Target, the putative integrase N-terminal domain-containing protein from Legionellaceae: MRKYSLRQTANRYLKTDNRGSFKNKKHRTFVIHKMIDDLFIIGNVPSCWNALKIAHIQQLVQYWQKQKIKPATIMRYMTVIRDFLNNITWLFTIFFKLLFK

Starting design, a 77-residue minibinder: NEELEEYLELADRMDDPADMNDLIGLLITHVGTAEAERDHREFMARLQAEAPGLTPEEIVARQKAFLRQVVAKAEAQ

Here is the predicted structure of the unmutated complex.
């Protein structure tokens, strides 16, 4: 239900985002789909993208760290996530400031 | 440990305060102790108070020093 709605909304944006190479487009899609899937595994999923809070991101990062994903990889994922959220929500400023509070 | 050493390697290559803020945040979450979280809050408060008088290079140097202190403390435990 919410997973399908979040994924459908994300895919609508990702389909139209042709910046960079095809490989870059595939990477953005992979990261956002991974974010959605992992939020569902954690069991703390926002009702829509505009309901996303810093706590969702903090739990996501903790989950990835427990899975032994390297810090450089997590930082690359966060770059994609920040850009995505900036384009489909109004959370950009909150996300940037609150991740480190 | 290898995971904590990766933070040191990344920090050595960074020259942007925003990237360093992200890296420090990841490290603090990785260490996950109340002590690390307290040290981070205190560092950020000091940095915010002093940053208007600092160059980006000076801010990065302080961030790197703090990151190294967190790693060293975590490895000693």
């Amino acid at each position: 239900m919410r997973k399908y709605s979040l994924r459908q909304t994300a895919n609508r944006y990702l389909k139209t985002d042709n910046r960079g190479s095809f490989k870059n487009k595939k990477h953005r899609t992979f990261v956002i789909h991974k974010m959605i899937d992992d939020l569902f595994i954690i069991g703390n999923v926002p009702s829509c993208w505009n309901a996303l809070k810093i706590a969702h991101i903090q739990q996501l990062v903790q989950y990835w760290q427990k899975q032994k994903i390297k810090p450089a990889t997590i930082m690359r994922y966060m770059t994609v996530i920040r850009d995505f959220l900036n384009n489909i929500t109004w959370l950009f400023t909150i996300f940037f400031k609150l991740l480190f509070k | 440990n290898e995971e904590l050493e990766e933070y040191l390697e990344l920090a050595d290559r960074m020259d942007d305060p925003a990237d360093m803020n992200d890296l420090i945040g990841l490290l603090i979450t990785h260490v996950g102790t109340a002590e690390a979280e307290r040290d981070h809050r205190e560092f950020m408060a000091r940095l915010q108070a002093e940053a208007p008088g600092l160059t980006p290079e000076e801010i990065v140097a302080r961030q790197k020093a703090f990151l190294r202190q967190v790693v060293a403390k975590a490895e000693a435990q």

Let's look at the site. The binder's first helix lies against the target's K68, K70, P71 and A72. Its second helix covers the target's hydrophobic V61, I74 and M75, with the polar Q62, Q65 and R82 nearby. Every structure and binding verdict here comes from computation rather than measurement. Our starting design is the current lead.

## Variant 1: positions 10, 18 and 40

We begin with L to F at position 10, A to F at 18 and H to R at 40, one in each of the first three helices. Together they are predicted to weaken binding. F10 keeps the target's P71 and A72 and adds M75, F18 finds no lasting partner, and R40 only grazes F100 and K101. These contacts don't explain the loss.

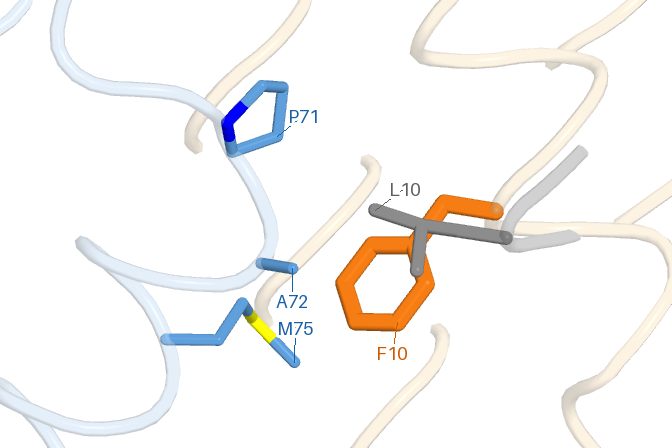
L to F at position 10 beside the target's P71, A72 and M75, with the old side chain gray, the new one orange and target residues blue. Throughout, dashed lines are the polar contacts of just the one model drawn; the discussion ignores those that don't recur across predictions.

## Variant 2: positions 3, 14 and 26

Next come E to Y at position 3, M to I at 14 and L to Q at 26. We get what is expected to be a much weaker binder, with no reliable placement on the target. In the lead, E3 pairs with the target's K68, M14 touches M75, and L26 rests on V61, I74 and M75. A polar amide may suit that greasy patch poorly, though any of the changes could be responsible.

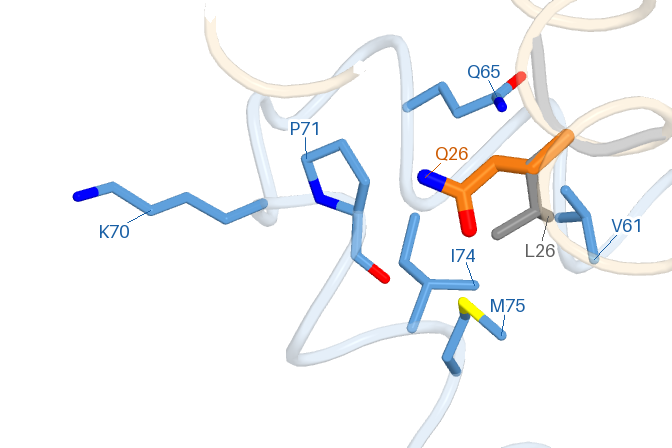
L to Q at position 26, overlaid on the lead's pose, near the target's V61, I74 and M75.

## Variant 3: position 22

D to N at position 22, in the second helix, is predicted to be tolerated, with no real gain. The neutral amide gives up the salt bridge to the target's R82, keeps F100 and picks up M75. That bridge seems dispensable here, or the new contact compensates. We keep D22.

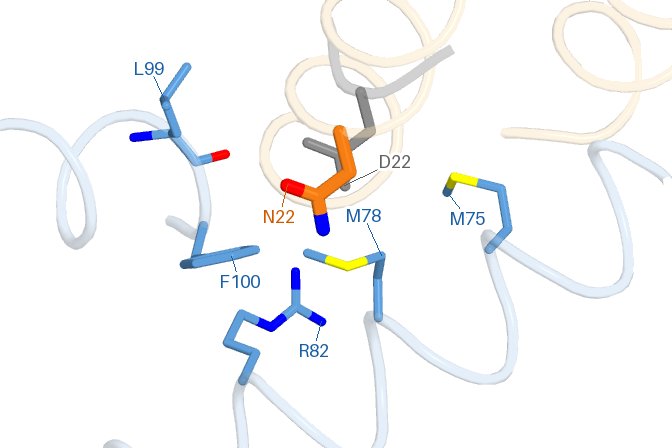
D to N at position 22, with the target's M75, R82 and F100.

## Variant 4: positions 6, 18 and 23

Now take E to W at position 6, A to P at 18 and L to A at 23. The combination is predicted to impair binding severely, and its placement is uncertain. The lead's E6 pairs with the target's K70, and L23 covers M75. Losing that charge, shrinking the leucine or putting proline in the second helix could each contribute.

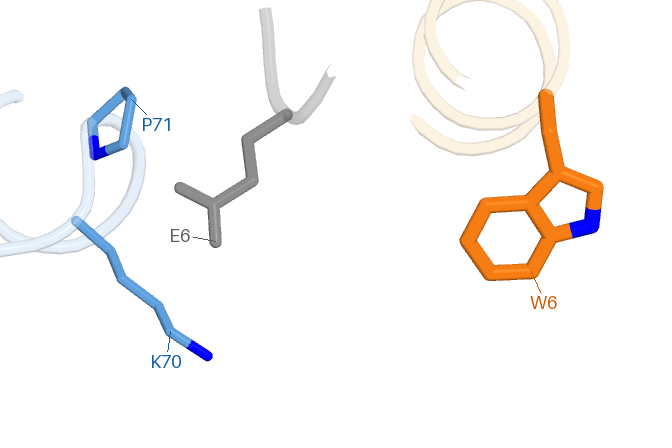
E to W at position 6, overlaid on the lead's pose, beside the target's K70 and P71.

## Variant 5: position 18

With A to G at position 18, predicted binding is essentially unchanged. Neither residue makes lasting contact with the target, so the methyl group probably contributes little here. A18 stays.

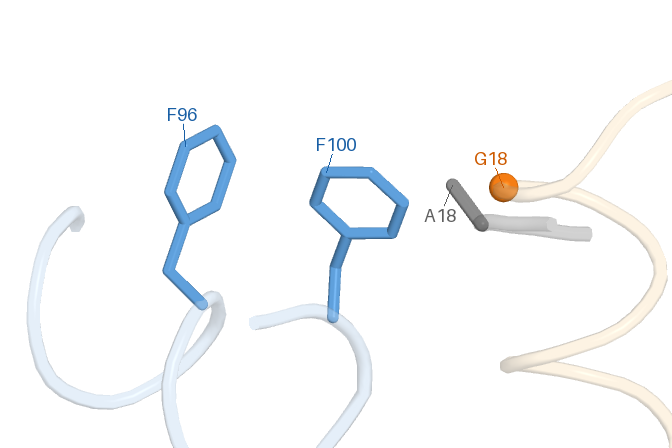
A to G at position 18, with the target's F96 and F100.

## Variant 6: position 14

M to Y at position 14, in the loop after the first helix, is predicted to strengthen binding. Both residues touch the target's M75, but an aromatic ring may give methionine a broader surface to rest on. The binder also shifts: its D19 gains a salt bridge to the target's R82, while its E3 loses the one to K68. This becomes the current lead.

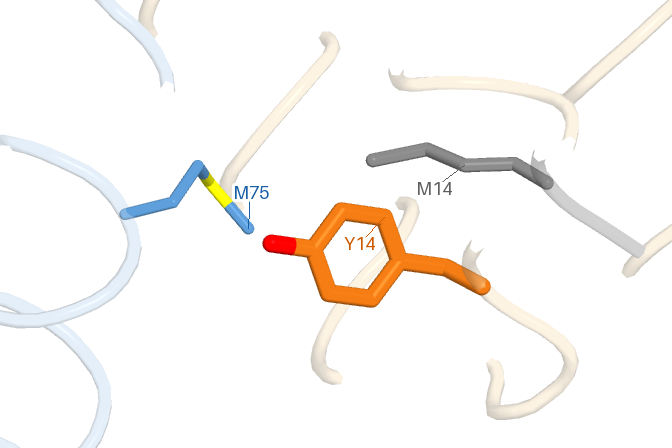
M to Y at position 14, beside the target's M75.

## Variant 7: positions 26, 34 and 45

Here we have L to V at position 26, A to P at 34 and A to E at 45. The set is computed to be favorable, and all three carry forward. V26 lets go of the target's M75 and F96 but retains V61, I74 and a backbone hydrogen bond to Q65. The binder's D22 settles closer against R82, while T29 leaves Q65. Positions 34 and 45, in the third helix, have no steady partners. A compact side chain may seat the second helix better, but we can't separate the effects.

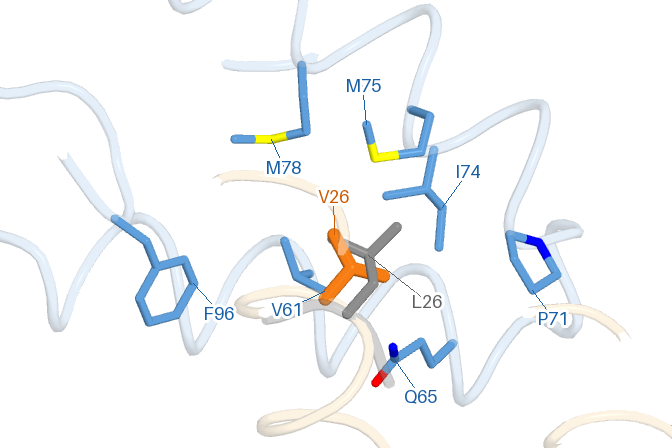
L to V at position 26, among the target's V61, Q65, I74, M75 and F96.

## Variant 8: positions 14, 18 and 23

Combining Y to F at position 14, A to G at 18 and L to I at 23 is predicted to impair binding. F14 and I23 still touch the target's M75, while G18 nearly loses the contact with R82 that A18 now makes. The missing hydroxyl, the altered branching or a more flexible helix might be responsible.

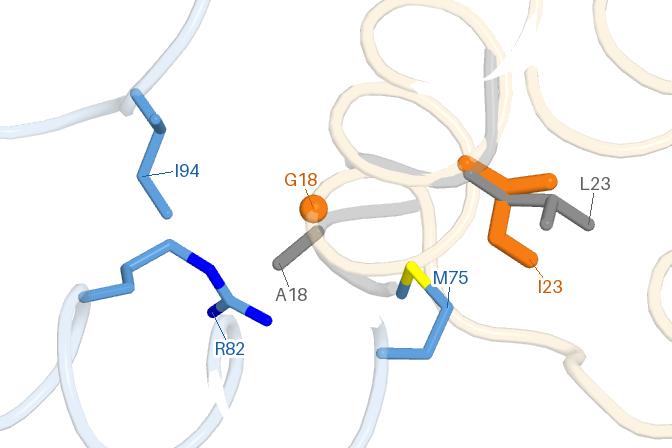
A to G at position 18 and L to I at 23, with the target's M75 and R82.

## Variant 9: positions 22, 29 and 44

D to F at position 22, T to H at 29 and M to Q at 44 are together predicted to be very damaging. F22 trades the target's R82 for hydrophobic neighbors including V61, L99 and F100. H29 loses threonine's fit against V61 and Q62, and Q44 hydrogen-bonds to F100's backbone. The binder shifts, and its Y7 and H30 lose their hydrogen bonds to Q65. The new contacts apparently fail to repay those disrupted.

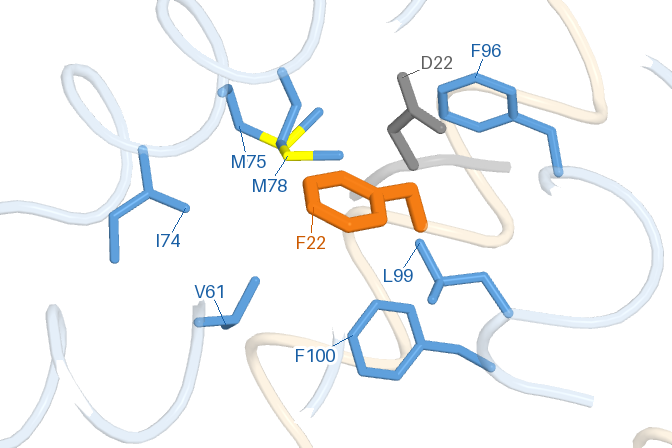
D to F at position 22, among the target's V61, M75, M78, L99 and F100.

## Variant 10: positions 17, 23 and 25

Within the second helix, we try P to S at position 17, L to K at 23 and G to E at 25. A far weaker binder is expected, with no dependable docking. The lead's P17 touches the target's F100, L23 touches M75, and G25 brushes F95. Polar replacements plausibly suit these nonpolar neighbors poorly.

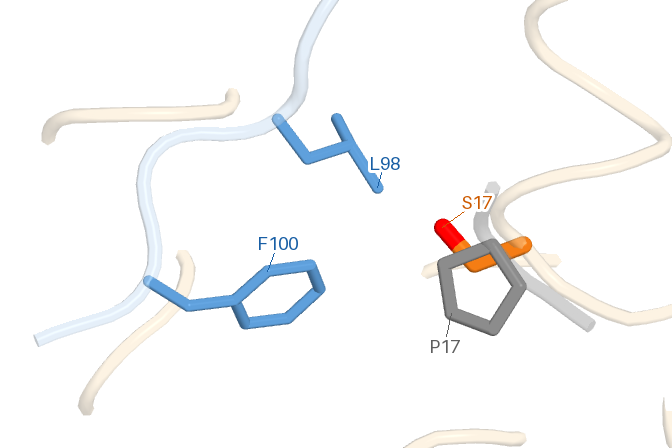
P to S at position 17, overlaid on the lead's pose, near the target's L98 and F100.

## Variant 11: positions 17, 21 and 26

P to W at position 17, N to Y at 21 and V to Y at 26 are computed to be highly unfavorable as a group. No trustworthy placement emerges. The original residues already meet the target, at F100, F96 and the V61/I74 patch respectively, so large rings may simply overcrowd this face.

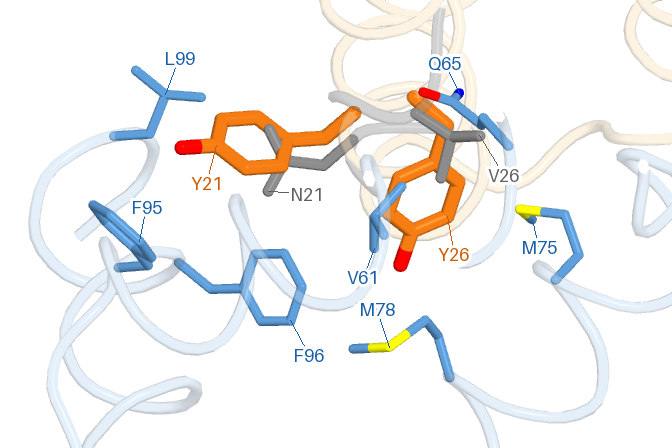
V to Y at position 26 and N to Y at 21, with the target's V61, Q65, M75 and F96.

## Variant 12: position 17

On its own, P to D at position 17 is predicted to weaken binding sharply, leaving the docking unresolved. Proline's ring lies against the target's F100, and its rigidity may also shape the start of the second helix. That could explain why serine, tryptophan and aspartate here all appear in poorly faring variants.

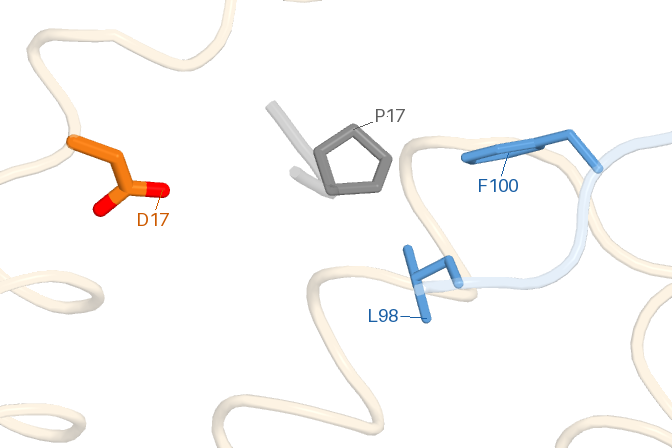
P to D at position 17, overlaid on the lead's pose, near the target's L98 and F100.

## Variant 13: positions 25, 29 and 71

G to L at position 25, T to V at 29 and V to I at 71 are predicted to improve binding, and this is our new lead. L25 reaches the target's I54. V29 keeps V61 and Q62 and adds Q58, while the binder's D22 loosens against R82 but keeps its salt bridge. The binder's I71, in the fourth helix, has no steady contact. Wider nonpolar coverage is a plausible reason, though no change is isolated.

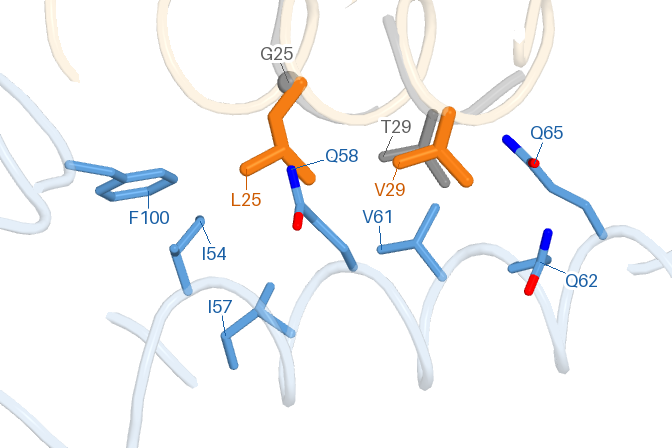
T to V at position 29 and G to L at 25, with the target's I54, Q58, V61 and Q62.

## Variant 14: positions 19, 22 and 25

Consider D to E at position 19, D to N at 22 and L to A at 25. The result is expected to be a weaker binder. Both salt bridges to the target's R82 disappear, with E19 hydrogen-bonding to T79 instead, and A25 no longer reaches I54. Since N22 alone was tolerated earlier, the cost may lie in leaving R82 unpaired, uncovering I54, or both.

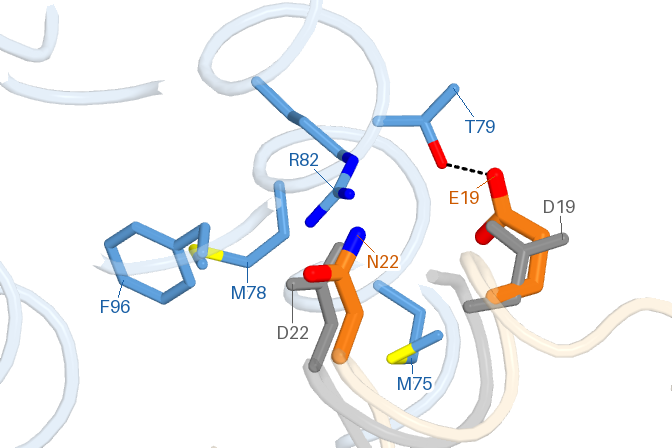
D to N at position 22 and D to E at 19, with the target's M75, T79 and R82.

## Variant 15: positions 7, 26 and 29

Y to Q at position 7, V to Q at 26 and V to H at 29 are predicted to damage binding badly, and the complex has no reliable arrangement. In the lead, Y7 hydrogen-bonds to the target's Q65 and leans on P71, while both valines cover V61. Swapping these for more polar groups probably undermines the center of the interface.

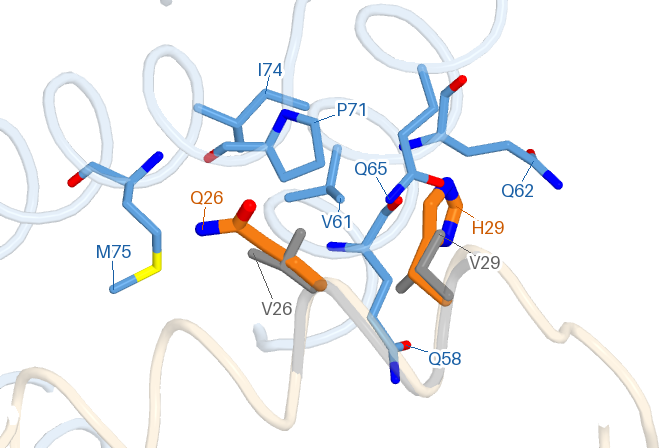
V to Q at position 26 and V to H at 29, overlaid on the lead's pose, near the target's V61, Q62 and I74.

## Variant 16: position 30

H to R at position 30, late in the second helix, makes little difference to predicted binding. Arginine adds some contact with the target's Q65, but the hydrogen bond there involves backbone and survives the swap, which may explain the indifference. We keep H30.

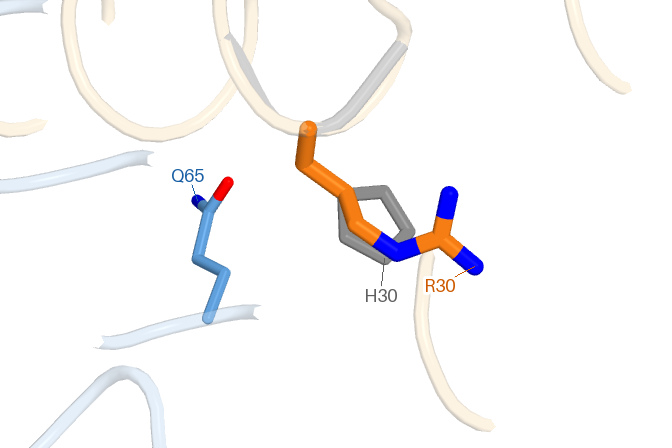
H to R at position 30, beside the target's Q65.

## Variant 17: positions 23, 25 and 45

L to E at position 23, L to E at 25 and E to D at 45 are computed to be strongly unfavorable, with no convincing placement. The leucines cover the target's M75 and I54, where carboxylates would likely shed water without finding a compensating charge. E45 has no steady target contact to lose.

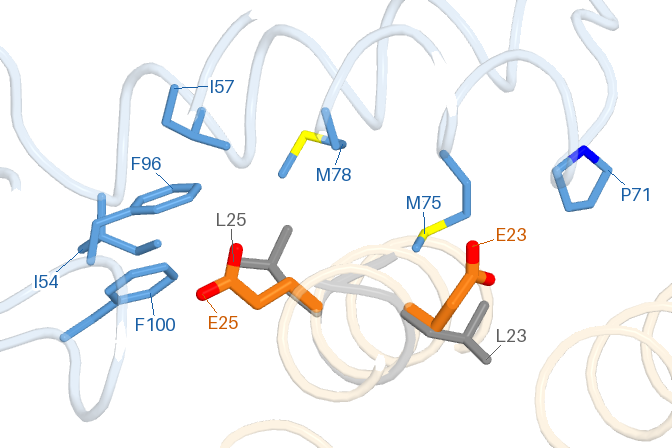
L to E at positions 23 and 25, overlaid on the lead's pose, near the target's I54 and M75.

## Variant 18: position 18

A to E at position 18 is predicted to be tolerated, without a clear advantage. E18 adds a salt bridge to the target's R82, and the binder's Q48 picks up F100. With the binder's D19 and D22 already pairing with R82, another acid may be redundant. A18 stays.

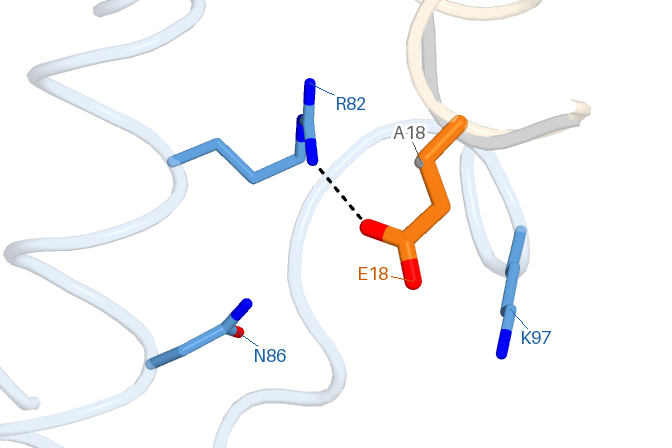
A to E at position 18, with the target's R82, N86 and K97.

The best design overall is variant 13, expected to be a much stronger binder than the start, with a confidently modelled interface. It carries Y14, L25, V26, V29, P34, E45 and I71.

Final design: NEELEEYLELADRYDDPADMNDLILVLIVHVGTPEAERDHREFMERLQAEAPGLTPEEIVARQKAFLRQVIAKAEAQ

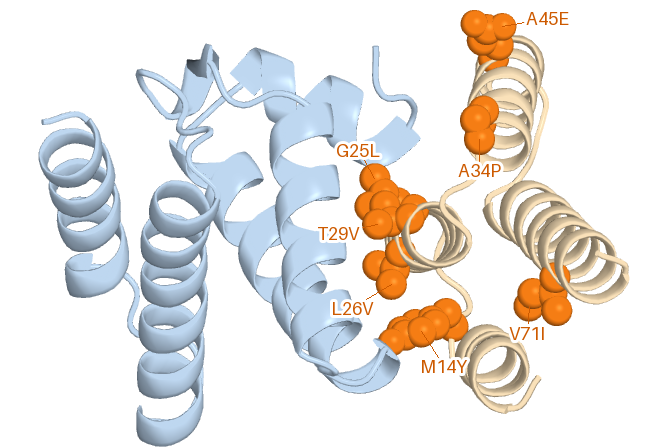
The final complex, with the target pale blue, the binder pale orange and side chains that differ from the start as orange spheres.

So what does this target want? The predictions favor a second helix with a nonpolar face: L23 on the target's M75, L25 on I54, and compact V26 and V29 around V61. Around it, they favor Y14 against M75, P17 at the helix's start, and an acid at position 19 or 22 paired with R82. The binder's Y7 and L10 cover the target's P71, and Y7 joins backbone contacts from positions 26 and 30 in holding Q65.

The predictions argue against aspartate at 17 and, less certainly because those changes came in groups, against charges at 23 or 25, polar or bulky residues at 26, histidine at 29 and a large ring at 22. Positions 18 and 30 allow some freedom, but extra contacts there bring no predicted gain.